Designing a nanobody against a Fusobacterium DUF4325 protein

One aspartate stands out in the binding site on this target, a DUF4325 domain-containing protein from Fusobacterium. It sits in a helix, and the starting nanobody gathers much of its CDR3 loop around it. All structures and binding effects described here are predicted by computation, and none has been measured.

Target sequence: MKIKVFEIIGGQFAVSAEKGKTLYDSIVKNISLGEIPIILDFEGIEMTISTFFNLAYGELFKDYTEEEVEKLVKFENAKEISLSQIKQVKINALKLYRRGVD

Starting nanobody sequence: QVQLQESGGGVVGPGGSLRLACAFSGRLSSIFKAAWFRQTPGEERDFVAAIIILDGVTSYGDFVEGRFTITRDNAKNTVNLQMNFLKPEDTADYYCAARNSPTGGGRYDYWGQGTQVTVSS

Computed backbone of the complex, before any changes:
């Protein structure tokens, strides 16, 4: 399932927790429907911040292992700074939610 | 609401194989994610394997090292754990668990009573 992030958050700026939560809810909905892998397409996104990714992506590690998230969620057309933010958010989430959550 | 019952435990020699089954009292389609855990006396419970029921996505604990395979069987209403190349370190009580929600803070809602696996040298 390809999700155009621009369409989900309604614009080019992924710069709030609220937009992050909106994307998160769409991801979880698609997992529940078996529409996997979920390809997050960042075409048209001009700016992202770590707060957006903490909610959109980092929250997944509460309920899913690193291996599961890697199979469930893919990124396309993300700028290098966004990919760096995604990587750091994953590292922080894995530390925060501890390996024994599952 | 949902009851889980493990079977298939037993005693085997090193390098042997066992197949555990987790039978569900309700429809497997109502379960979002199922998992196997193991525990030795006095130790914390270890994650063994999980499967997202609808999607078929699996994950394994690091110690599994490709030796175990989790599968689902909708016809038999079971989630199974094939364990190959068993080592004495795999000796433990094995528990199946399930959750019916894709979110919920990582907790499993339903647990079985466990089945003993003993790998004796």
């Amino acid at each position: 399932m390809k999700i155009k992030v621009f369409e989900i958050i309604g614009g080019q700026f992924a710069v709030s927790a609220e937009k992050g939560k909106t994307l998160y809810d769409s991801i979880v909905k698609n997992i529940s429907l078996g529409e996997i892998p979920i390809i997050l397409d960042f075409e048209g996104i001009e700016m992202t911040i770590s707060t957006f990714f903490n909610l959109a992506y980092g929250e997944l590690f509460k309920d899913y292992t690193e291996e599961e998230v890697e199979k469930l969620v893919k990124f396309e057309n993300a700028k290098e700074i966004s990919l760096s933010q995604i990587k750091q958010v994953k590292i922080n989430a894995l530390k925060l939610y501890r390996r024994g959550v599952d | 609401q949902v009851q889980l019952q493990e079977s298939g435990g037993g005693v085997v020699g090193p390098g042997g194989s066992l197949r555990l089954a987790c039978a569900f009292s309700g429809r497997l389609s109502s379960i979002f994610k199922a998992a196997w855990f193991r525990q030795t006396p006095g130790e914390e419970r270890d994650f063994v394997a999980a499967i997202i029921i609808l999607d078929g996505v699996t994950s394994y604990g690091d110690f599994v090292e490709g030796r175990f395979t989790i599968t689902r069987d909708n016809a038999k209403n079971t989630v199974n754990l094939q364990m190959n190349f068993l080592k004495p370190e795999d000796t433990a009580d094995y528990y199946c668990a399930a959750r019916n929600s894709p979110t919920g803070g990582g907790r499993y809602d339903y647990w079985g009573q466990g089945t003993q696996v003993t790998v004796s040298s």

Residues are numbered sequentially along each chain, with no antibody numbering scheme. The aspartate is target Asp63, which forms hydrogen bonds with the backbone of binder Gly104, Gly105 and Gly106. Nearby on the target, Val28, Ile31, Leu33, Ile36, Tyr64 and Leu72 offer nonpolar surface, while Glu67, Glu68 and Lys71 present charges to the binder's CDR2 and its neighbours. Each candidate carries one or more replacements in the binder and is compared with the baseline, the best design so far.

The first candidate is Gly106Tyr, and its predicted standing is far below the baseline. In CDR3, the glycine backbone forms hydrogen bonds with target Lys62 and Asp63. Tyrosine gives these up and rests against target Val101, while binder Ile52 loses touch with target Leu72. A bulky ring probably keeps the loop from lying close to the aspartate. Gly106 stays.

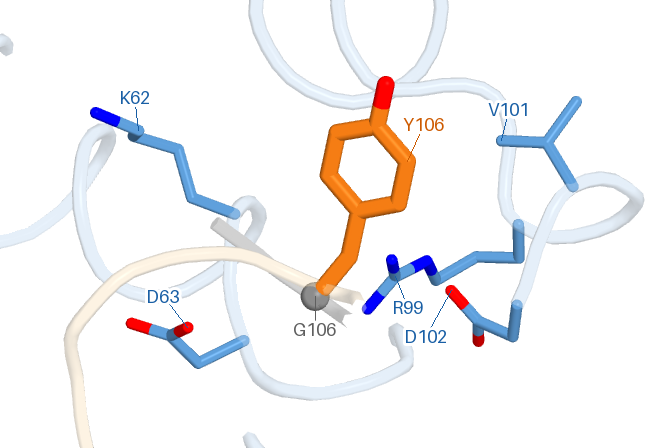
Gly106Tyr near target Lys62, Asp63 and Val101, with the old side chain in gray, the new one in orange and target residues in blue. Each close-up shows one of several predicted models, with close polar atoms joined by dashes; the text goes by what most predictions agree on, which may be fewer bonds.

According to the prediction, the Thr103Val variant binds the target better than the baseline. Both side chains lie against target Val28 from CDR3. Valine has nearly the shape of threonine, with a methyl in place of the hydroxyl, which plausibly suits a nonpolar partner. The gain comes even though binder Arg99 loses its salt bridge to target Asp63 and binder Gly106 its backbone bond to target Lys62. Val103 enters the baseline.

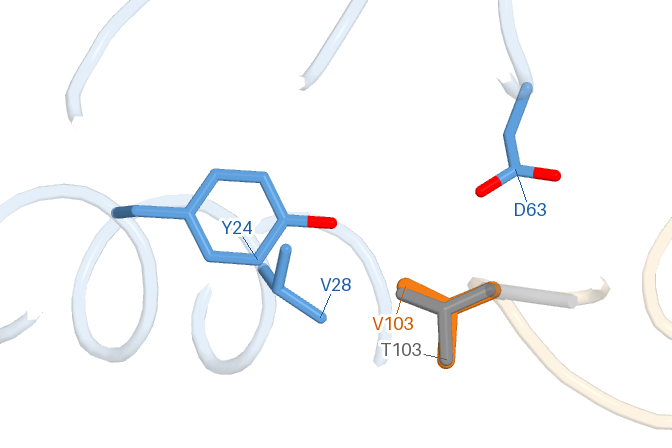
Thr103Val with target Tyr24, Val28 and Asp63.

If Val57Asp goes ahead, the baseline is expected to remain the better binder by a wide margin. This CDR2 valine nestles against target Glu68 and Lys71. The variant has no reliably predicted binding position, so its contacts cannot be read. A carboxylate might seem a good partner for the lysine, but it would also sit beside the glutamate and remove a nonpolar contact. Val57 is retained.

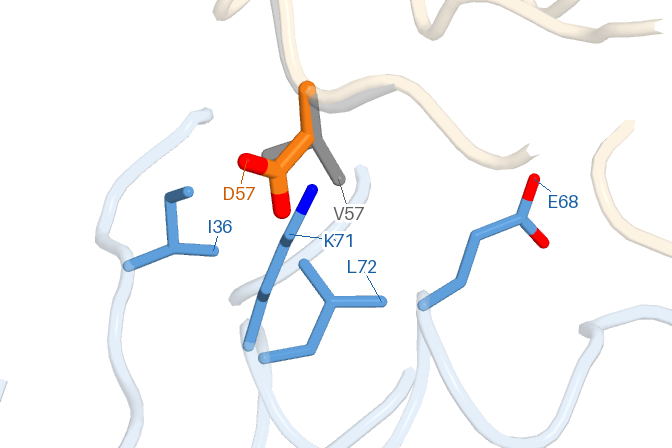
Val57Asp, laid onto the earlier design's pose, with target Glu68, Lys71 and Leu72.

The Asp55Trp variant looks, in the model, like a much worse binder than the baseline. The aspartate, also in CDR2, touches target Ile36. Tryptophan keeps that contact and spreads onto target Leu33 and Gly34, but binder Leu54 loses those same partners. The large ring seems to crowd out its neighbour, so a residue can gain contacts while the design suffers. The replacement is dropped.

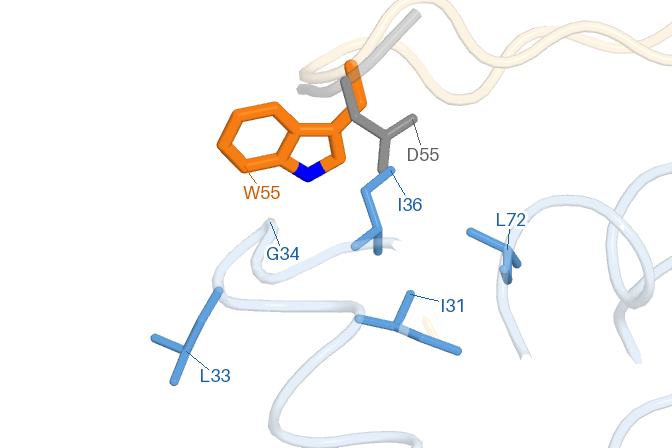
Asp55Trp with target Leu33, Gly34 and Ile36.

The next candidate combines Phe32His and Leu54Ile, and it is predicted to outperform the baseline. In CDR1, the phenylalanine leans on target Ile31 and Tyr64, whereas histidine uses its polar ring to form a hydrogen bond with Tyr64. In CDR2, isoleucine covers target Leu33 and Gly34 just as leucine does. The new bond is an appealing explanation, but neither replacement is tested alone, so the credit belongs to the pair. Both are carried forward.

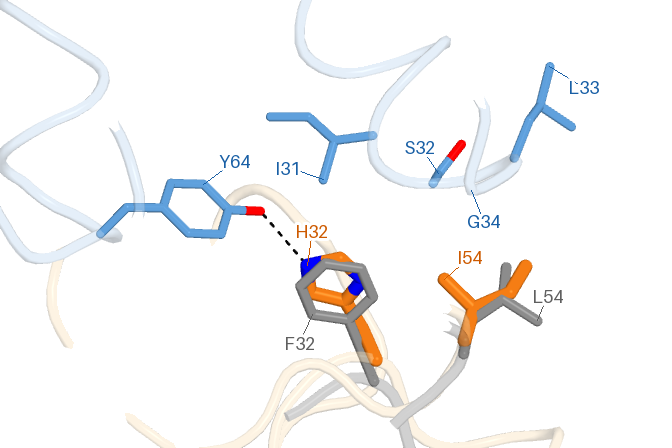
Phe32His and Leu54Ile with target Ile31, Leu33, Gly34 and Tyr64.

With Asp55Ile and Gly106Arg together, the prediction is for far weaker binding than the baseline. Isoleucine extends from target Ile36 onto Gly34, and binder Ile54 loses Leu33 and Gly34, much as happens with tryptophan at 55. Arginine only grazes target Asp63 and Asp102 despite their opposite charge, and the glycine's backbone bond to Asp63 disappears. Binder Ser59 also loses a hydrogen bond that it makes to target Thr65 in this baseline. Either replacement could be responsible, and neither is kept.

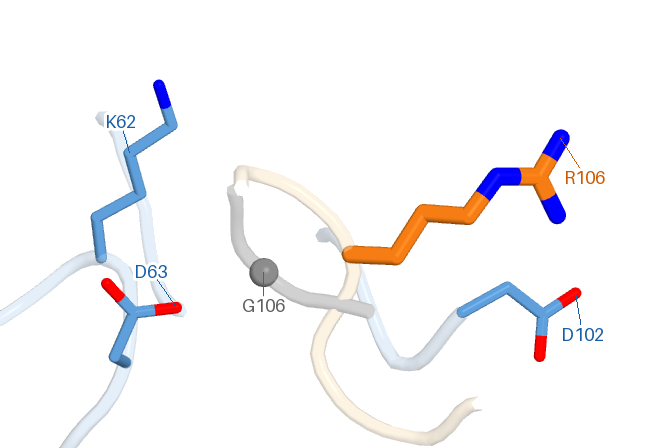
Gly106Arg with target Lys62, Asp63 and Asp102.

If Gly105Pro is adopted, the baseline is predicted to be much the stronger binder. Proline has no backbone NH and restricts how CDR3 can bend, which may be why the glycine's hydrogen bond to target Asp63 vanishes with no stable contact in its place. Binder Arg99 also lets go of Asp63, and binder Ser59 of target Thr65. Binder Val103 now touches Asp63, apparently without making up the loss. Gly105 remains.

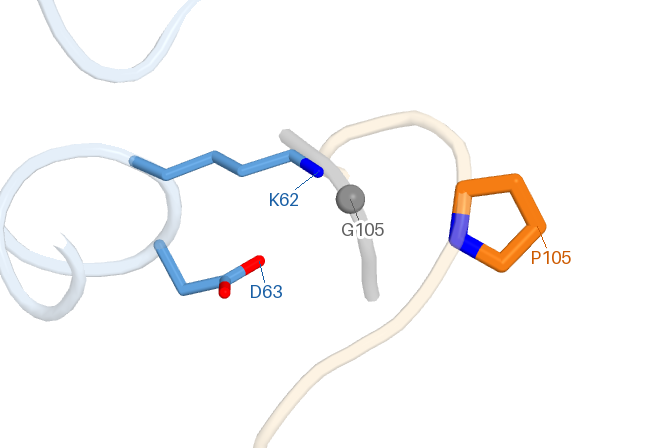
Gly105Pro with target Lys62 and Asp63.

In the model, Val103Ile looks like a worse binder than the baseline. The valine here reaches both target Tyr24 and Val28, while isoleucine keeps only Val28. Binder Gly106 regains its backbone bond to target Lys62, yet the design still falls behind. Taken with the threonine result, this suggests a spot that suits a nonpolar group of valine's size. Val103 stays.

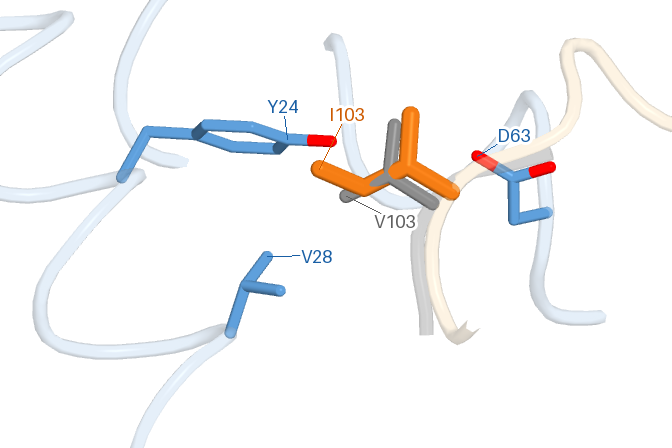
Val103Ile with target Tyr24, Val28 and Asp63.

For the pair Ala50Gly and Gly106Asn, the computed standing is far below the baseline. The CDR2 alanine just brushes target Glu68, and glycine makes no lasting contact. Asparagine at 106 trades the backbone bond to target Asp63 for one to Lys62. Binder Ser59 and Pro102 also lose their close contact with target Thr65 and Ser32, respectively. The blame cannot be divided, although tyrosine, arginine and asparagine at 106 all share the loss of the Asp63 bond. Both replacements are discarded.

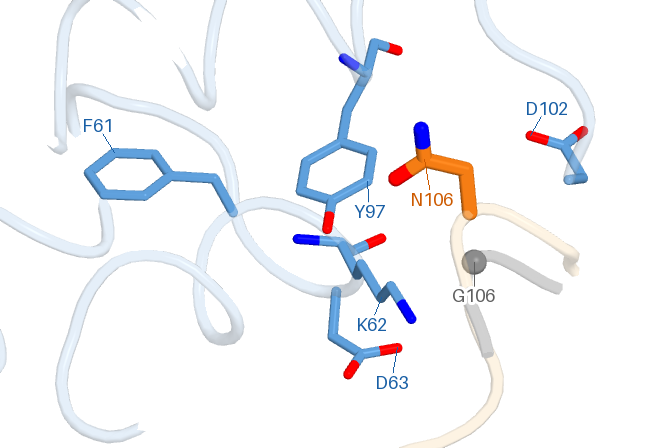
Gly106Asn with target Lys62, Asp63 and Asp102.

The prediction has Asp55Ser binding the target better than the baseline. Serine touches target Ile36 just as aspartate does, so the contacts do not explain the gain. One reasonable inference is that a small, neutral group is easier to place beside a nonpolar side chain than a charged one, and it avoids the crowding seen with tryptophan and isoleucine. Ser55 joins the baseline.

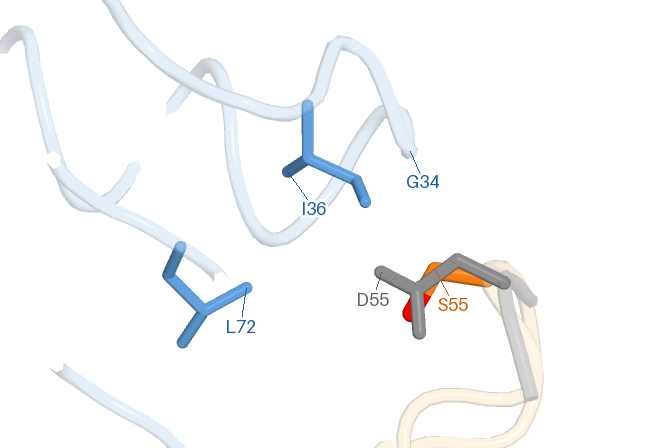
Asp55Ser with target Gly34, Ile36 and Leu72.

If Ile54Pro goes ahead, the baseline is expected to be roughly matched as a binder. Proline leaves target Leu33 and Gly34 and settles against target Ser32. Binder Ile52 picks up target Glu68, while binder Ser59 loses its hydrogen bond to target Thr65. These shifts may offset each other. They also warn that losing position 54's usual contacts need not be costly, so that loss may not fully explain the results with bulky residues at 55. The baseline keeps Ile54.

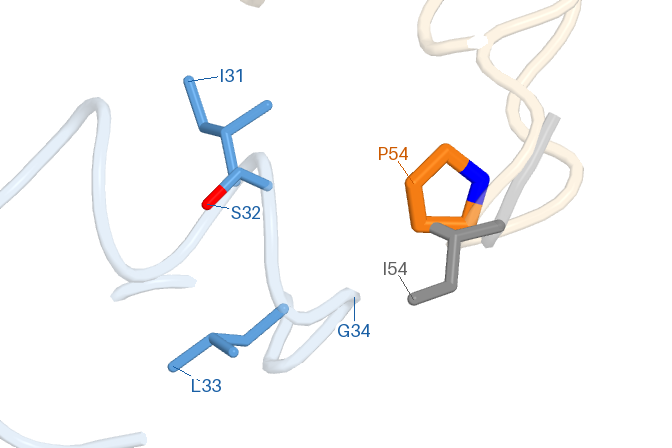
Ile54Pro with target Ser32, Leu33 and Gly34.

As modelled, Gly105Asn looks like neither a better nor a worse binder than the baseline. Asparagine preserves the backbone hydrogen bond to target Asp63 and adds no new contact. Set beside the proline result, this suggests that position 105 can carry a side chain as long as its backbone still serves the aspartate. With nothing gained, Gly105 is kept.

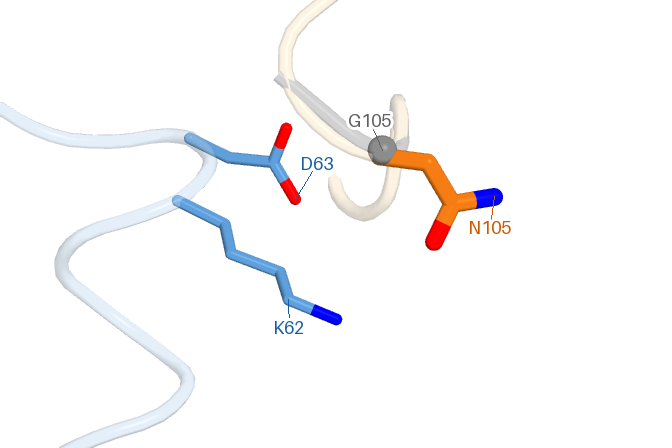
Gly105Asn with target Lys62 and Asp63.

Another candidate is Ser59Tyr, which is predicted to underperform the baseline by a large margin. This CDR2 serine fits against target Glu67 and Glu68 and forms hydrogen bonds with Thr65 and Glu68. With tyrosine, the model finds no convincing way to seat the binder. Tyrosine also has a hydroxyl, but at the far end of a ring that is probably too large for this space. Ser59 stays.

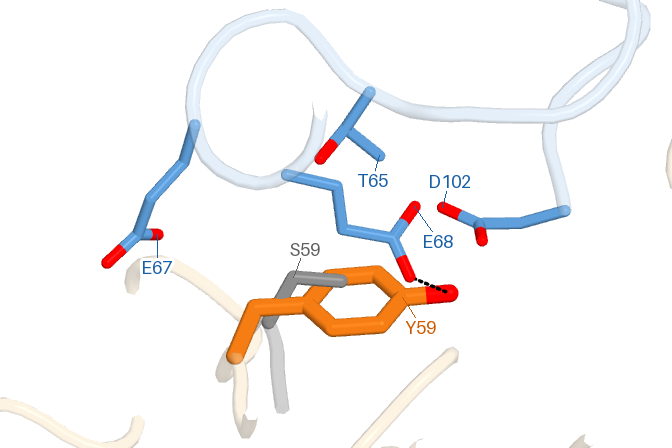
Ser59Tyr with target Thr65, Glu67 and Glu68.

According to the prediction, Ser59Arg binds far less well than the baseline. Again no trustworthy bound arrangement emerges to compare with the serine's hydrogen bonds. Arginine's charge complements target Glu67 and Glu68, so its length and bulk are the likelier problem, as size seems to be with tyrosine. The serine is retained.

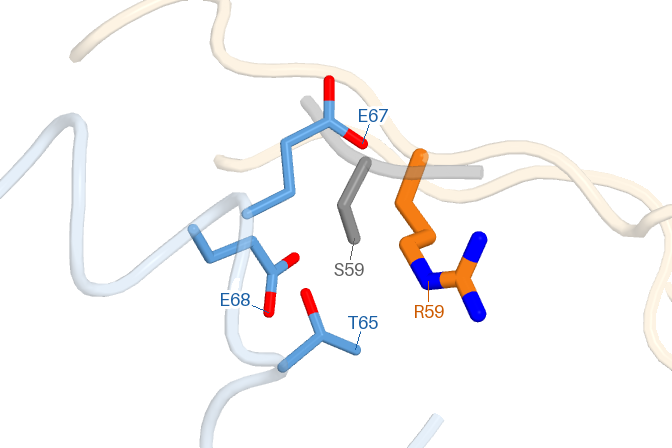
Ser59Arg with target Thr65, Glu67 and Glu68.

Should Gly104Ser go ahead, the variant is expected to bind about as well as the baseline. Serine keeps the CDR3 backbone bond to target Asp63 and adds a side-chain hydrogen bond to it, and binder Arg99 regains its salt bridge there. The extra contacts bring no clear benefit, perhaps because they only replace bonds that these polar groups would otherwise make with water. Gly104 remains.

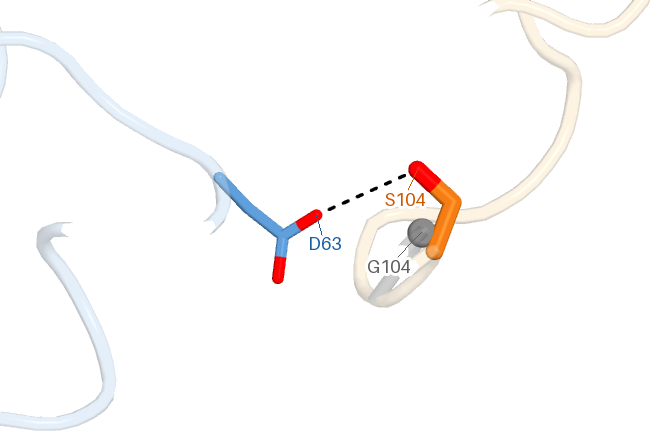
Gly104Ser with target Asp63.

The variant with Lys33Pro and Arg99Tyr looks, by computation, like a far poorer binder than the baseline. In CDR1, the lysine forms a salt bridge with target Glu68 and a hydrogen bond to the backbone of Asp63. In CDR3, the arginine lies against Asp63 and also bonds to its backbone. The variant cannot be placed on the target with confidence. Removing both positive charges from an acidic site is a plausible cause, though proline could also distort CDR1, and the effects cannot be separated. Neither replacement is kept.

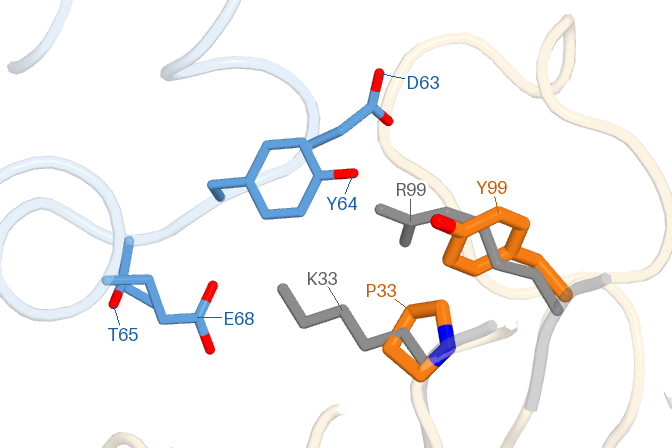
Lys33Pro and Arg99Tyr, laid onto the earlier design's pose, with target Asp63, Tyr64 and Glu68.

The best design overall is the baseline carrying Phe32His, Leu54Ile, Asp55Ser and Thr103Val. It is predicted to bind far better than the starting nanobody, and its interface is modelled with confidence.

Final nanobody sequence: QVQLQESGGGVVGPGGSLRLACAFSGRLSSIHKAAWFRQTPGEERDFVAAIIIISGVTSYGDFVEGRFTITRDNAKNTVNLQMNFLKPEDTADYYCAARNSPVGGGRYDYWGQGTQVTVSS

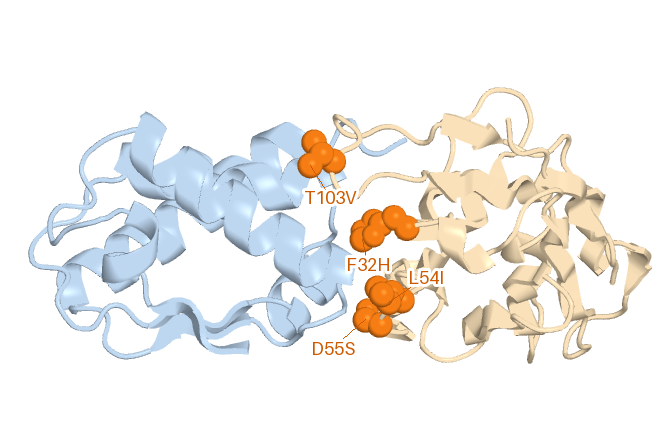
The whole final complex, with the target in pale blue, the binder in pale orange and the side chains that differ from the start as orange spheres.

Against this target, the predictions favor a CDR3 backbone that holds target Asp63 through binder positions 104 to 106. Glycine is the preferred residue at 106, while serine at 104 and asparagine at 105 are each tolerated without gain. Binder Lys33 and Arg99 also engage Asp63, with the lysine reaching Glu68 too, and both are worth keeping, although they are only tested together.

Around that centre, the predictions favor compact side chains matched to their surroundings. These are valine at 103 against target Tyr24 and Val28, valine at 57 against Glu68 and Lys71, serine at 59 for hydrogen bonds to Thr65 and Glu68, and a small, neutral serine at 55 beside Ile36. Histidine at 32, bonded to target Tyr64, is favored in combination with isoleucine at 54, where proline does about as well. They disfavor bulk at 55, 59 and 106, a longer side chain at 103, proline at 105 and a negative charge at 57, and they give little reason to add a contact or an opposite charge where the side chain may not fit.